The target is an MBG domain-containing protein from bacteria; the sequence shown may be only one domain of it.

Target sequence: MQIEGHLGPYQFAGAPVQGTNEVQTLTIGGTPTGGTFKLAFDGHTSSAIAWSATNATLLANIQAALDAMPNVGANGIVAAAGTLTNGIGTITLTFGANLANLAVPTISVANNSLTGTAPTLAVAETTPGVAATMRGAGKGALLIDTTNAKLYINTGTGLDPTWTVVGTQT

The site is mostly loops, with Tyr10 on a strand. It offers greasy side chains (Phe41, Leu99, Leu102, Met134, Leu159), several glycines with accessible backbone, and two prominent charges, Asp42 and Arg135.

The binder is a 75-residue miniprotein that meets this site with its second and third helices.

Starting binder: SAEYLLSRLTPIQIHLIENEFPEFKEKNPGKDVNSPQFNSILFIRFKALIKEYKVDFTEEEKRILFDAFKKKVLQ

The predicted pose of the binder on its target:
Amino acid sequence: MQIEGHLGPYQFAGAPVQGTNEVQTLTIGGTPTGGTFKLAFDGHTSSAIAWSATNATLLANIQAALDAMPNVGANGIVAAAGTLTNGIGTITLTFGANLANLAVPTISVANNSLTGTAPTLAVAETTPGVAATMRGAGKGALLIDTTNAKLYINTGTGLDPTWTVVGTQT
Amino acid sequence: SAEYLLSRLTPIQIHLIENEFPEFKEKNPGKDVNSPQFNSILFIRFKALIKEYKVDFTEEEKRILFDAFKKKVLQ
């Protein structure tokens, strides 16, 4: 059915919120020397991820495993070095693509098969993901901030709205 | 039942969910709507909407609703 009802105008008490991507941090501790680990996200578990003392190799291994997860897909979670030295320290996990601007569950460590001296793995949320106000409202939809008497238009998409003030309203 | 679960959402919430699913399909052209990849990601997106709406559904109730919405708007 082709009905244009998703274009509003929507009403919201206050300024609309723009979306924010989820960021989580993987922390590798102890003195790993090799081995593998697995990550789990929302009921799916990754393939085995080989640890490496070479940061670029470790990041590539994590990225490949995340990309291959059906509930993540390509660049759904992007792994980048935080404070990372010889494969030990922090790695940022930034949700994007089809998982941009969402409240998502925290990734868990499904298996720690690292070798070495007391190797540890932990994942924690760093920045909560947040959807934009009225997500689902299509491109070109109108929104009225009833508190401040301002009019907004969605210049983004329905999946990821960007609420832009219409005209110069001060 | 799906009818009862739907009654716990407002008409605006239902409308926004019904817009989300076809737009996600359009963003992912050529993807099979029955594939695990399509459904797993869309289900995560759906659960995030339910969380924002602050309606306390169980995981099973969210699955029932998700399947009902998908049948309605992605057929």

In each trial, mutations go into the reference, the best design so far, and the result replaces it only if predicted to be better. All structures and outcomes here are computed predictions; no experiment stands behind them.

Q: Trial 1 places leucine in place of Glu23 (helix 2), threonine in place of Asn28 (the loop after it), and histidine in place of Ile41 and leucine in place of Arg45 (both helix 3). What happens to the complex?

A: The set is predicted to destabilize it severely, and the starting design stays the reference. There, the binder's Glu23 hydrogen-bonds to the backbone of the target's Gly158 and Leu159, Asn28 bonds to Asn98, Ile41 lies against Asn71 and Asn98, and Arg45 reaches the backbone of Asn98 and Leu159. The variant has no reliable predicted placement. Leucine cannot make the side-chain hydrogen bonds of Glu23 or Arg45, a likely part of the loss, though the four changes are not separated.

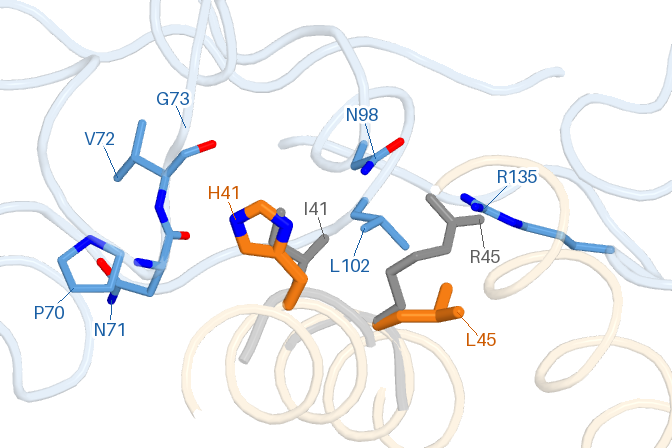
Histidine in place of Ile41 and leucine in place of Arg45, with the old side chain gray, the new one orange and the target's residues, including Asn71, Asn98, Leu102 and Arg135, blue. Only one of the repeated predictions is pictured each time, with dashes for its possible hydrogen bonds; a bond that most other predictions lack is treated as absent in the text.

Q: Trial 2 brings valine in place of Ile44 and glutamine in place of Ala48, both on helix 3, and glycine in place of Lys54 in the loop beyond. Does the complex gain or lose?

A: Predicted affinity rises, and this becomes the reference. Val44 keeps the target's Phe41 and Leu99 but gives up Asp42 and Asn71. Ala48 touched only Leu102; Gln48 adds Ala103 and a hydrogen bond to Arg135. Position 54 meets nothing before or after. Elsewhere, the binder's Lys27 gains a salt bridge with Asp160. Glutamine's polar side chain probably contributes, since alanine's cannot hydrogen-bond, but the mutations came together.

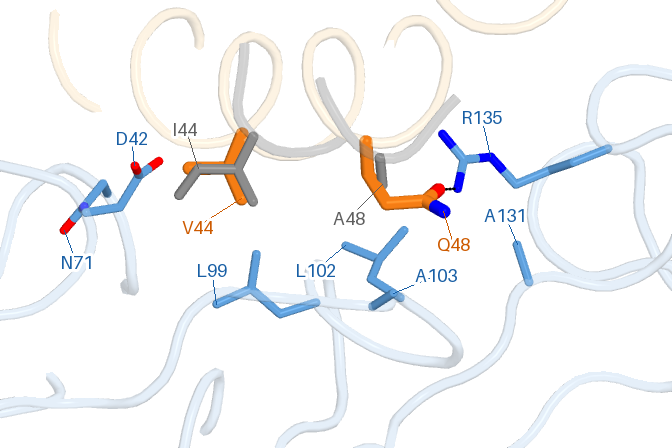
Valine in place of Ile44 and glutamine in place of Ala48, near the target's Asp42, Leu99, Leu102, Ala103 and Arg135.

Q: Trial 3 tests methionine in place of His15 and aspartate in place of Glu23 on helix 2, with valine in place of Ile41 on helix 3. How does it compare with the reference?

A: Far worse: the mutations are expected to hurt badly, and the reference stands. His15 hydrogen-bonded to the target's Tyr10 and the backbone of Gly5; Met15 only rests on Gly5 and His6. Asp23 trades its bond to the Gly158 backbone for one to Gln2. Val41 keeps every contact of Ile41 and adds Leu99, so the visible losses lie on helix 2. The likely reason is that methionine lacks histidine's polar groups and aspartate is shorter than glutamate.

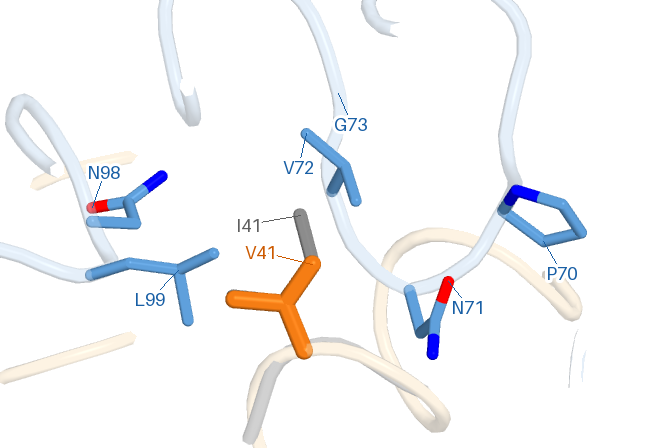
Valine in place of Ile41, beside the target's Asn71, Val72, Asn98 and Leu99.

Q: Trial 4 makes three mutations on helix 3: arginine in place of Ser40, leucine in place of Val44 and serine in place of Gln48. Is the complex helped?

A: No, predicted affinity falls, though less drastically than in the previous trial, and the reference is kept. Arg40 retains the target's Pro70 and Asn71 and adds a hydrogen bond to His44. Leu44 loses Leu99, while Ser48 keeps the bond to Arg135 but loses Leu102 and Ala103. Serine's smaller size plausibly explains that last loss; how much each mutation matters is unresolved.

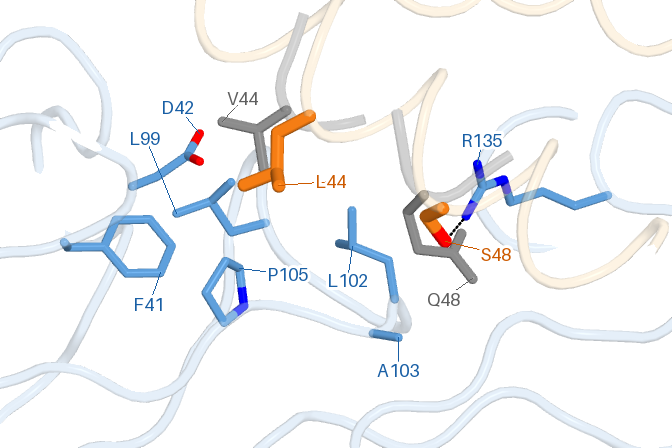
Leucine in place of Val44 and serine in place of Gln48, near the target's Phe41, Leu99, Leu102, Ala103 and Arg135.

Q: Trial 5 has arginine in place of Glu20 and leucine in place of Phe24 on helix 2, plus arginine in place of Gln48 on helix 3. What follows?

A: A large predicted destabilization; the reference does not change. In it, the binder's Glu20 forms a salt bridge with the target's Arg135, Phe24 lies against Asn98 and Leu159, and Gln48 hydrogen-bonds to Arg135. No trustworthy arrangement is predicted for the variant. Two new positive charges near Arg135 would be expected to repel it, a probable contributor.

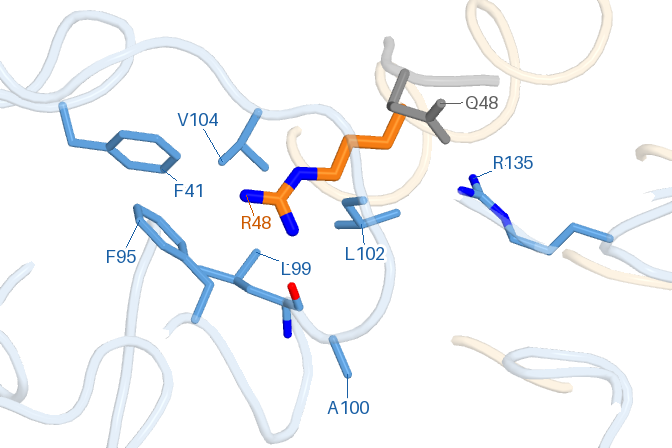
Arginine in place of Gln48, laid onto the earlier design's pose, near the target's Leu102 and Arg135.

Q: Trial 6 combines valine in place of Ile12 on helix 2 with aspartate in place of Arg45 and tryptophan in place of Tyr53 on helix 3. Better or worse?

A: Much worse, by prediction, so the reference holds. Ile12 rests on the target's Tyr10, and Tyr53 only grazes Arg135. Arg45 does more, hydrogen-bonding to the backbone of Asn98 and Leu159 and lying against Leu102. The model finds no dependable fit for the variant. Aspartate is shorter and opposite in charge, so it probably cannot replace Arg45, but the other two mutations may also matter.

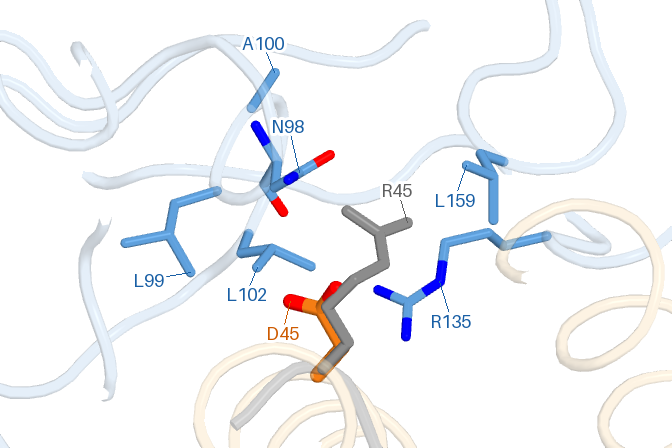
Aspartate in place of Arg45, laid onto the earlier design's pose, near the target's Asn98, Leu102, Arg135 and Leu159.

Q: Trial 7 carries tyrosine in place of Leu16, asparagine in place of Glu20 and lysine in place of Glu23, all on helix 2, with alanine in place of Val44 on helix 3. What is the effect?

A: The complex is predicted to be strongly destabilized, and the reference remains. Leu16 nestles against the target's Tyr10, Met134, Gly136 and Ala137, and Val44 touches Phe41 and Leu99. Glu20 pairs with Arg135, and Glu23 bonds to the Gly158 backbone. The variant's interface cannot be placed with confidence. Neutral asparagine cannot form Glu20's salt bridge, one likely cost among four changes.

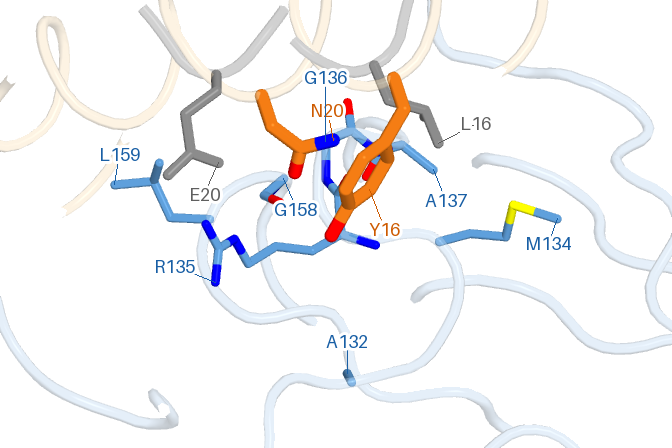
Tyrosine in place of Leu16 and asparagine in place of Glu20, laid onto the earlier design's pose, near the target's Met134, Arg135, Gly136 and Leu159.

Q: Trial 8 sets glycine in place of His15 on helix 2, valine in place of Asn28 in the following loop, and glutamate in place of Gln48 on helix 3. Does the complex tolerate this?

A: Apparently not: the predicted drop is large, and the reference stays put. His15 and Asn28 both hydrogen-bond to the target, at Tyr10 and the Gly5 backbone, and at Asn98. Neither glycine nor valine has a polar side chain to do so, which probably hurts. Glu48 might have been expected to suit Arg135, but with no credible placement its effect stays unknown.

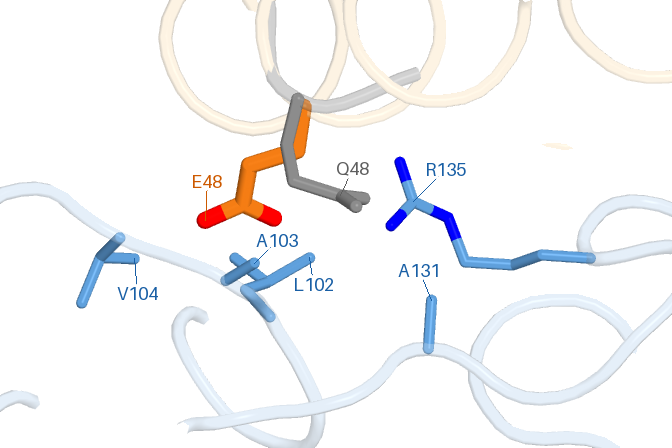
Glutamate in place of Gln48, laid onto the earlier design's pose, near the target's Leu102, Ala103 and Arg135.

Q: Trial 9 introduces leucine in place of Lys31 in the loop before helix 3, glutamate in place of Pro36 on helix 3, and histidine in place of Lys70 on helix 4. Where does that leave the complex?

A: It is predicted to be more stable, and this design becomes the reference. Only position 36 gains a contact: Glu36 now rests on the target's Pro70, where the binder's proline met nothing. Positions 31 and 70 do not touch the target in either design, and the binder's Asn19 loses its contact with His6. The new contact may help, but the contacts do not fully explain the gain.

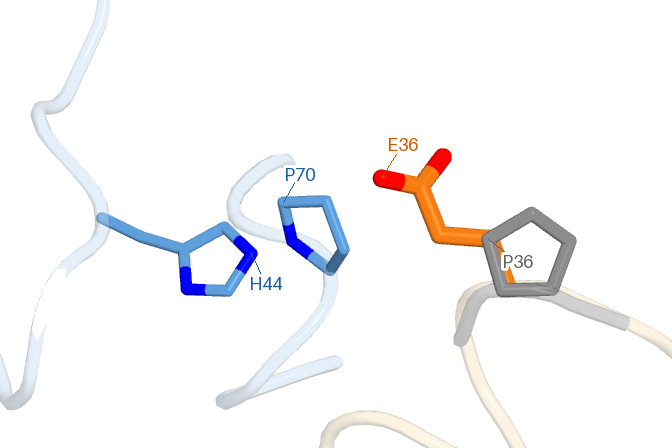
Glutamate in place of Pro36, near the target's His44 and Pro70.

Q: Trial 10 puts tyrosine in place of Leu16 on helix 2, and lysine in place of Arg45 and proline in place of Lys47 on helix 3. Does the positive charge kept at position 45 suffice?

A: Not in this company: predicted affinity falls sharply, and the reference is retained. Arg45 bonds to the backbone of the target's Asn98 and Leu159, Lys47 forms a salt bridge with Asp42, and Leu16 sits among Tyr10, Met134, Gly136 and Ala137. No secure pose emerges for the variant. Uncharged proline cannot replace the salt bridge, a likely part of the damage.

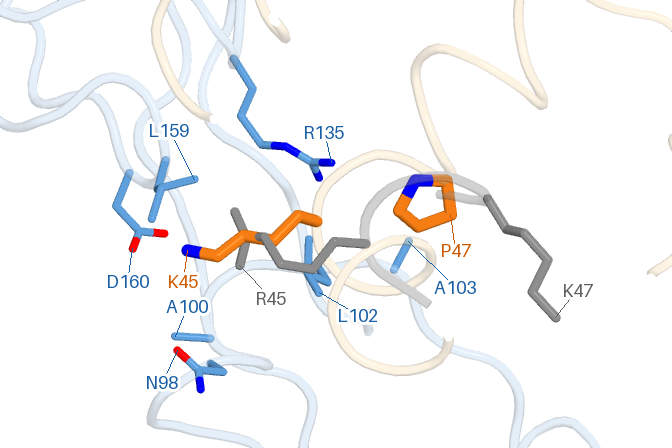
Lysine in place of Arg45 and proline in place of Lys47, laid onto the earlier design's pose, near the target's Asn98, Leu102, Arg135 and Leu159.

Q: Trial 11 offers methionine in place of Leu16 and tryptophan in place of Phe24 on helix 2, and aspartate in place of Asn28 in the loop. Can these stand in for the originals?

A: Together they are expected to hurt greatly, so the reference goes unchanged. Yet Met16 keeps all of Leu16's contacts, and Trp24 keeps the target's Asn98 and adds Leu159. Asp28, however, loses the hydrogen bond to Asn98, and the binder's Lys27 loses its bond to the Ala97 backbone. Those lost polar contacts may contribute, but they hardly account for so large a fall.

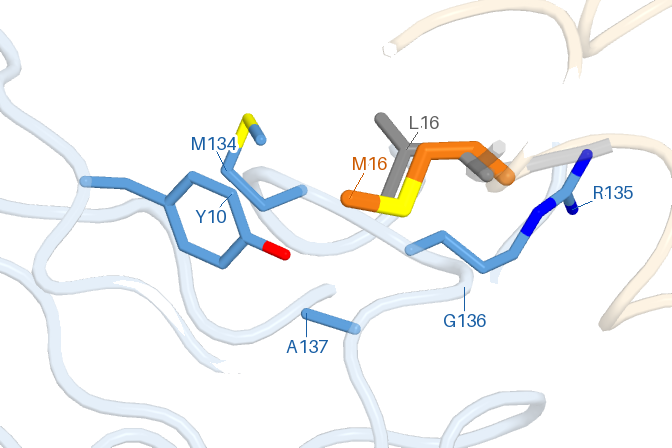
Methionine in place of Leu16, near the target's Tyr10, Met134, Gly136 and Ala137.

Q: Trial 12 has isoleucine in place of Val44, serine in place of Gln48 and glutamine in place of Leu49 on helix 3, with lysine in place of His70 on helix 4. Which way does the prediction move?

A: Hardly at all: stability is predicted to be about the same, and the reference is kept. Ile44 regains the target's Asp42 and Asn71 beside Phe41 and Leu99. Ser48 hydrogen-bonds to the Ala103 backbone, and Gln49 still lies against Arg135 while bonding to its backbone. The binder's Glu52 also gains a salt bridge with Arg135, whereas Ser40 loses Pro70. Position 70 stays clear of the target. The contacts do not explain why these gains bring no improvement.

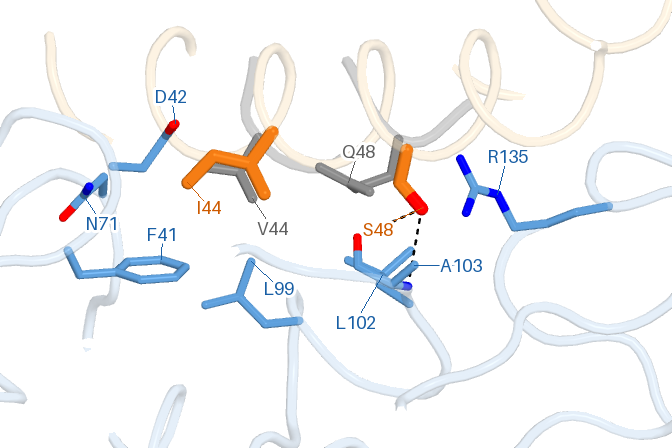
Isoleucine in place of Val44 and serine in place of Gln48, near the target's Phe41, Asp42, Asn71, Leu99, Leu102 and Ala103.

Q: Trial 13 pairs leucine in place of Glu20 on helix 2 with three helix 3 mutations: proline in place of Glu36, glutamine in place of Ser40 and glutamine in place of Leu49. What is predicted?

A: A steep loss of affinity, leaving the reference as it was. Glu20 holds the target's Arg135 by a salt bridge and lies against Leu159; Glu36 and Ser40 rest on Pro70, and Leu49 on Arg135. The variant yields no convincing pose. Leucine carries no charge to pair with Arg135, a likely contributor, though the rest of the set cannot be excluded.

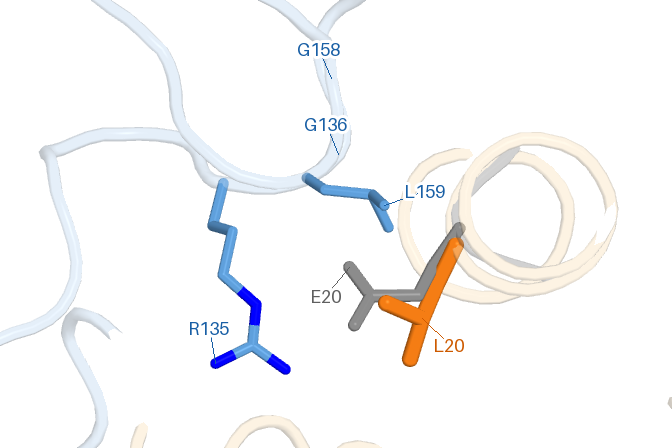
Leucine in place of Glu20, laid onto the earlier design's pose, near the target's Arg135, Gly136, Gly158 and Leu159.

Q: Trial 14 features lysine in place of Glu23 on helix 2, and aspartate in place of Glu36, tyrosine in place of Arg45 and methionine in place of Leu49 on helix 3. Is anything gained?

A: Nothing is; the complex is predicted to be far less stable, and the reference survives. Glu23 and Arg45 both hydrogen-bond to the backbone of the target's Leu159, Glu23 also to Gly158 and Arg45 also to Asn98. Glu36 and Leu49 rest on Pro70 and Arg135. The variant's binding mode is left uncertain. Reversing the charge at 23 and removing it at 45 probably disrupts these polar contacts.

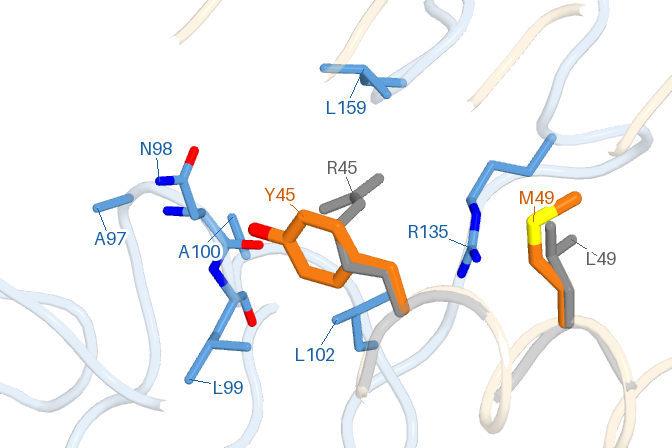
Tyrosine in place of Arg45 and methionine in place of Leu49, laid onto the earlier design's pose, near the target's Asn98, Leu102, Arg135 and Leu159.

Q: Trial 15 includes threonine in place of Leu16 on helix 2, with glutamine in place of Glu36, asparagine in place of Ile41 and phenylalanine in place of Val44 on helix 3. How does the complex fare?

A: Badly: a large destabilization is predicted, and the reference persists. Leu16 lies against the target's Tyr10, Met134, Gly136 and Ala137, Ile41 against Asn71, Val72 and Asn98, Val44 against Phe41 and Leu99, and Glu36 against Pro70. The prediction gives no dependable interface for the variant. Threonine and asparagine are more polar than the residues they replace, which likely weakens the greasy contacts.

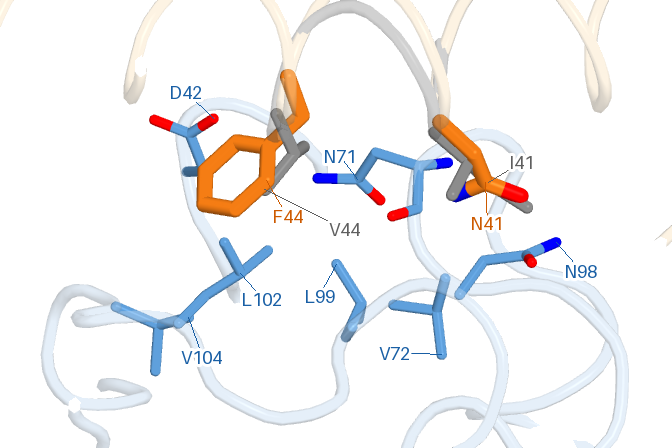
Phenylalanine in place of Val44 and asparagine in place of Ile41, near the target's Asn71, Val72, Asn98 and Leu99.

Q: Trial 16 keeps to helix 3: lysine in place of Gln37, asparagine in place of Ser40 and phenylalanine in place of Arg45. Does the interface hold?

A: It does not hold in the prediction, which is far worse than the reference, so that design continues. Gln37 only skims the target's Pro70, Gly73 and Ala74, and Ser40 rests on Pro70 and Asn71. Arg45 makes the more extensive contacts, including hydrogen bonds to the Asn98 and Leu159 backbone. Phenylalanine's side chain cannot make those bonds, a probable reason, although no confident model shows what replaces them.

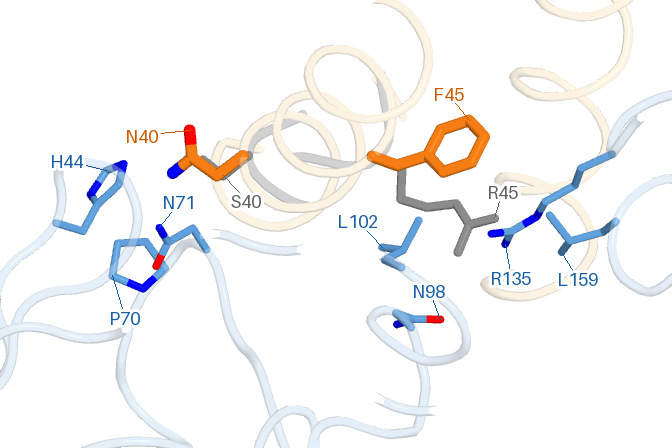
Phenylalanine in place of Arg45 and asparagine in place of Ser40, near the target's Pro70, Asn71, Asn98, Leu102 and Leu159.

Q: Trial 17 has lysine in place of Pro22 on helix 2, glutamine in place of Leu49 and phenylalanine in place of Tyr53 on helix 3, and tyrosine in place of Lys62 on helix 4. What changes?

A: The set is expected to help, and it becomes the reference. Gln49 keeps Leu49's contact with the target's Arg135 and adds a hydrogen bond to its backbone. The binder's Glu52 gains a salt bridge with Arg135 and touches Ala131. Lys22 merely brushes Glu4, Phe53 loses a marginal contact with Arg135, and position 62 is remote throughout. Arg45 loses its contacts with Leu102 and Leu159 but keeps its hydrogen bonds. Extra polar contact with Arg135 is a plausible source of the gain, not an isolated one.

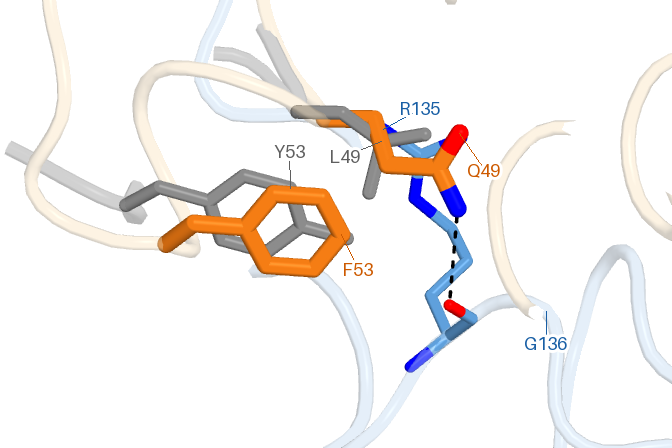
Glutamine in place of Leu49 and phenylalanine in place of Tyr53, near the target's Arg135 and Gly136.

Q: Trial 18 returns proline in place of Lys22 on helix 2, and adds serine in place of Asp32 in the loop and serine in place of Gln48 on helix 3. Is there a further shift?

A: No real shift: predicted affinity is about the same, and the reference keeps its place. Pro22 rests on the target's Ile3, position 32 meets nothing, and Ser48 swaps Gln48's contact with Ala103 for a hydrogen bond to that residue's backbone. The binder's Arg45 regains Leu102 and Leu159, while Glu52 loses Ala131 and Glu59 comes near the like-charged Asp42. Gains and losses may roughly cancel.

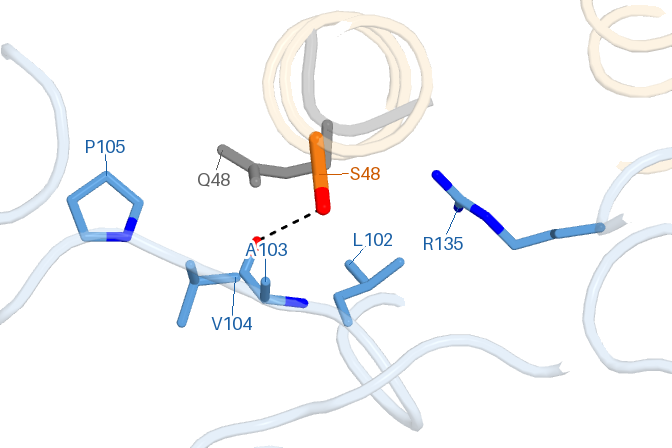
Serine in place of Gln48, near the target's Leu102, Ala103 and Arg135.

The best design overall is therefore the one from trial 17, predicted to be far better than the starting binder.

Final binder: SAEYLLSRLTPIQIHLIENEFKEFKEKNPGLDVNSEQFNSILFVRFKQQIKEFGVDFTEEEYRILFDAFHKKVLQ

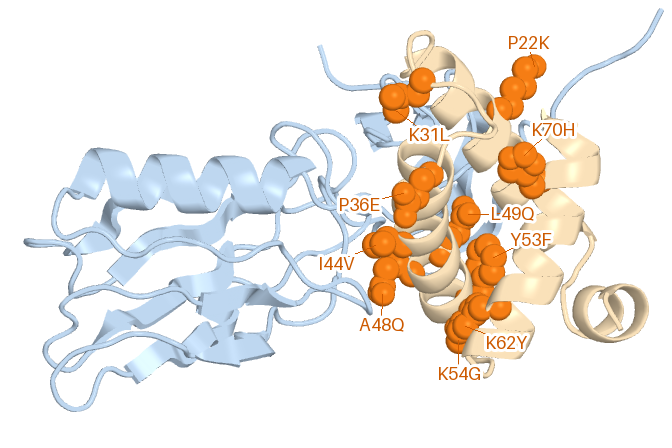
The whole final complex, target pale blue and binder pale orange, with the side chains that differ from the start as orange spheres.

What does this target want from a binder? On helix 2, the predictions favor a greasy Leu16 against Tyr10, Met134, Gly136 and Ala137, and acids at 20 and 23, the first for Arg135 and the second for the Gly158 and Leu159 backbone. His15, Phe24 and the loop residue Asn28 also look worth keeping. Every set that altered any of these fell far behind, even when methionine at 16 or tryptophan at 24 preserved the contacts, but none was tested alone.

On helix 3, Arg45 stands out: leucine, aspartate, lysine, tyrosine and phenylalanine all appeared in badly failing sets. Position 44 favors a mid-sized greasy side chain, with valine or isoleucine faring better than sets containing leucine, alanine or phenylalanine. Position 48 suits neutral, polar glutamine, and serine can come close; sets with a charge there did poorly. Glutamine at 49 fits the better designs, though it could not rescue a set that lost Glu20. Glutamate at 36, a small serine at 40, a greasy residue at 41 and Lys47 facing Asp42 are also favored, more tentatively.

The predictions advise against adding positive charge near Arg135, or giving up the polar side chains that reach the target's backbone. Since most mutations came in groups, these are leads to test singly, not settled rules.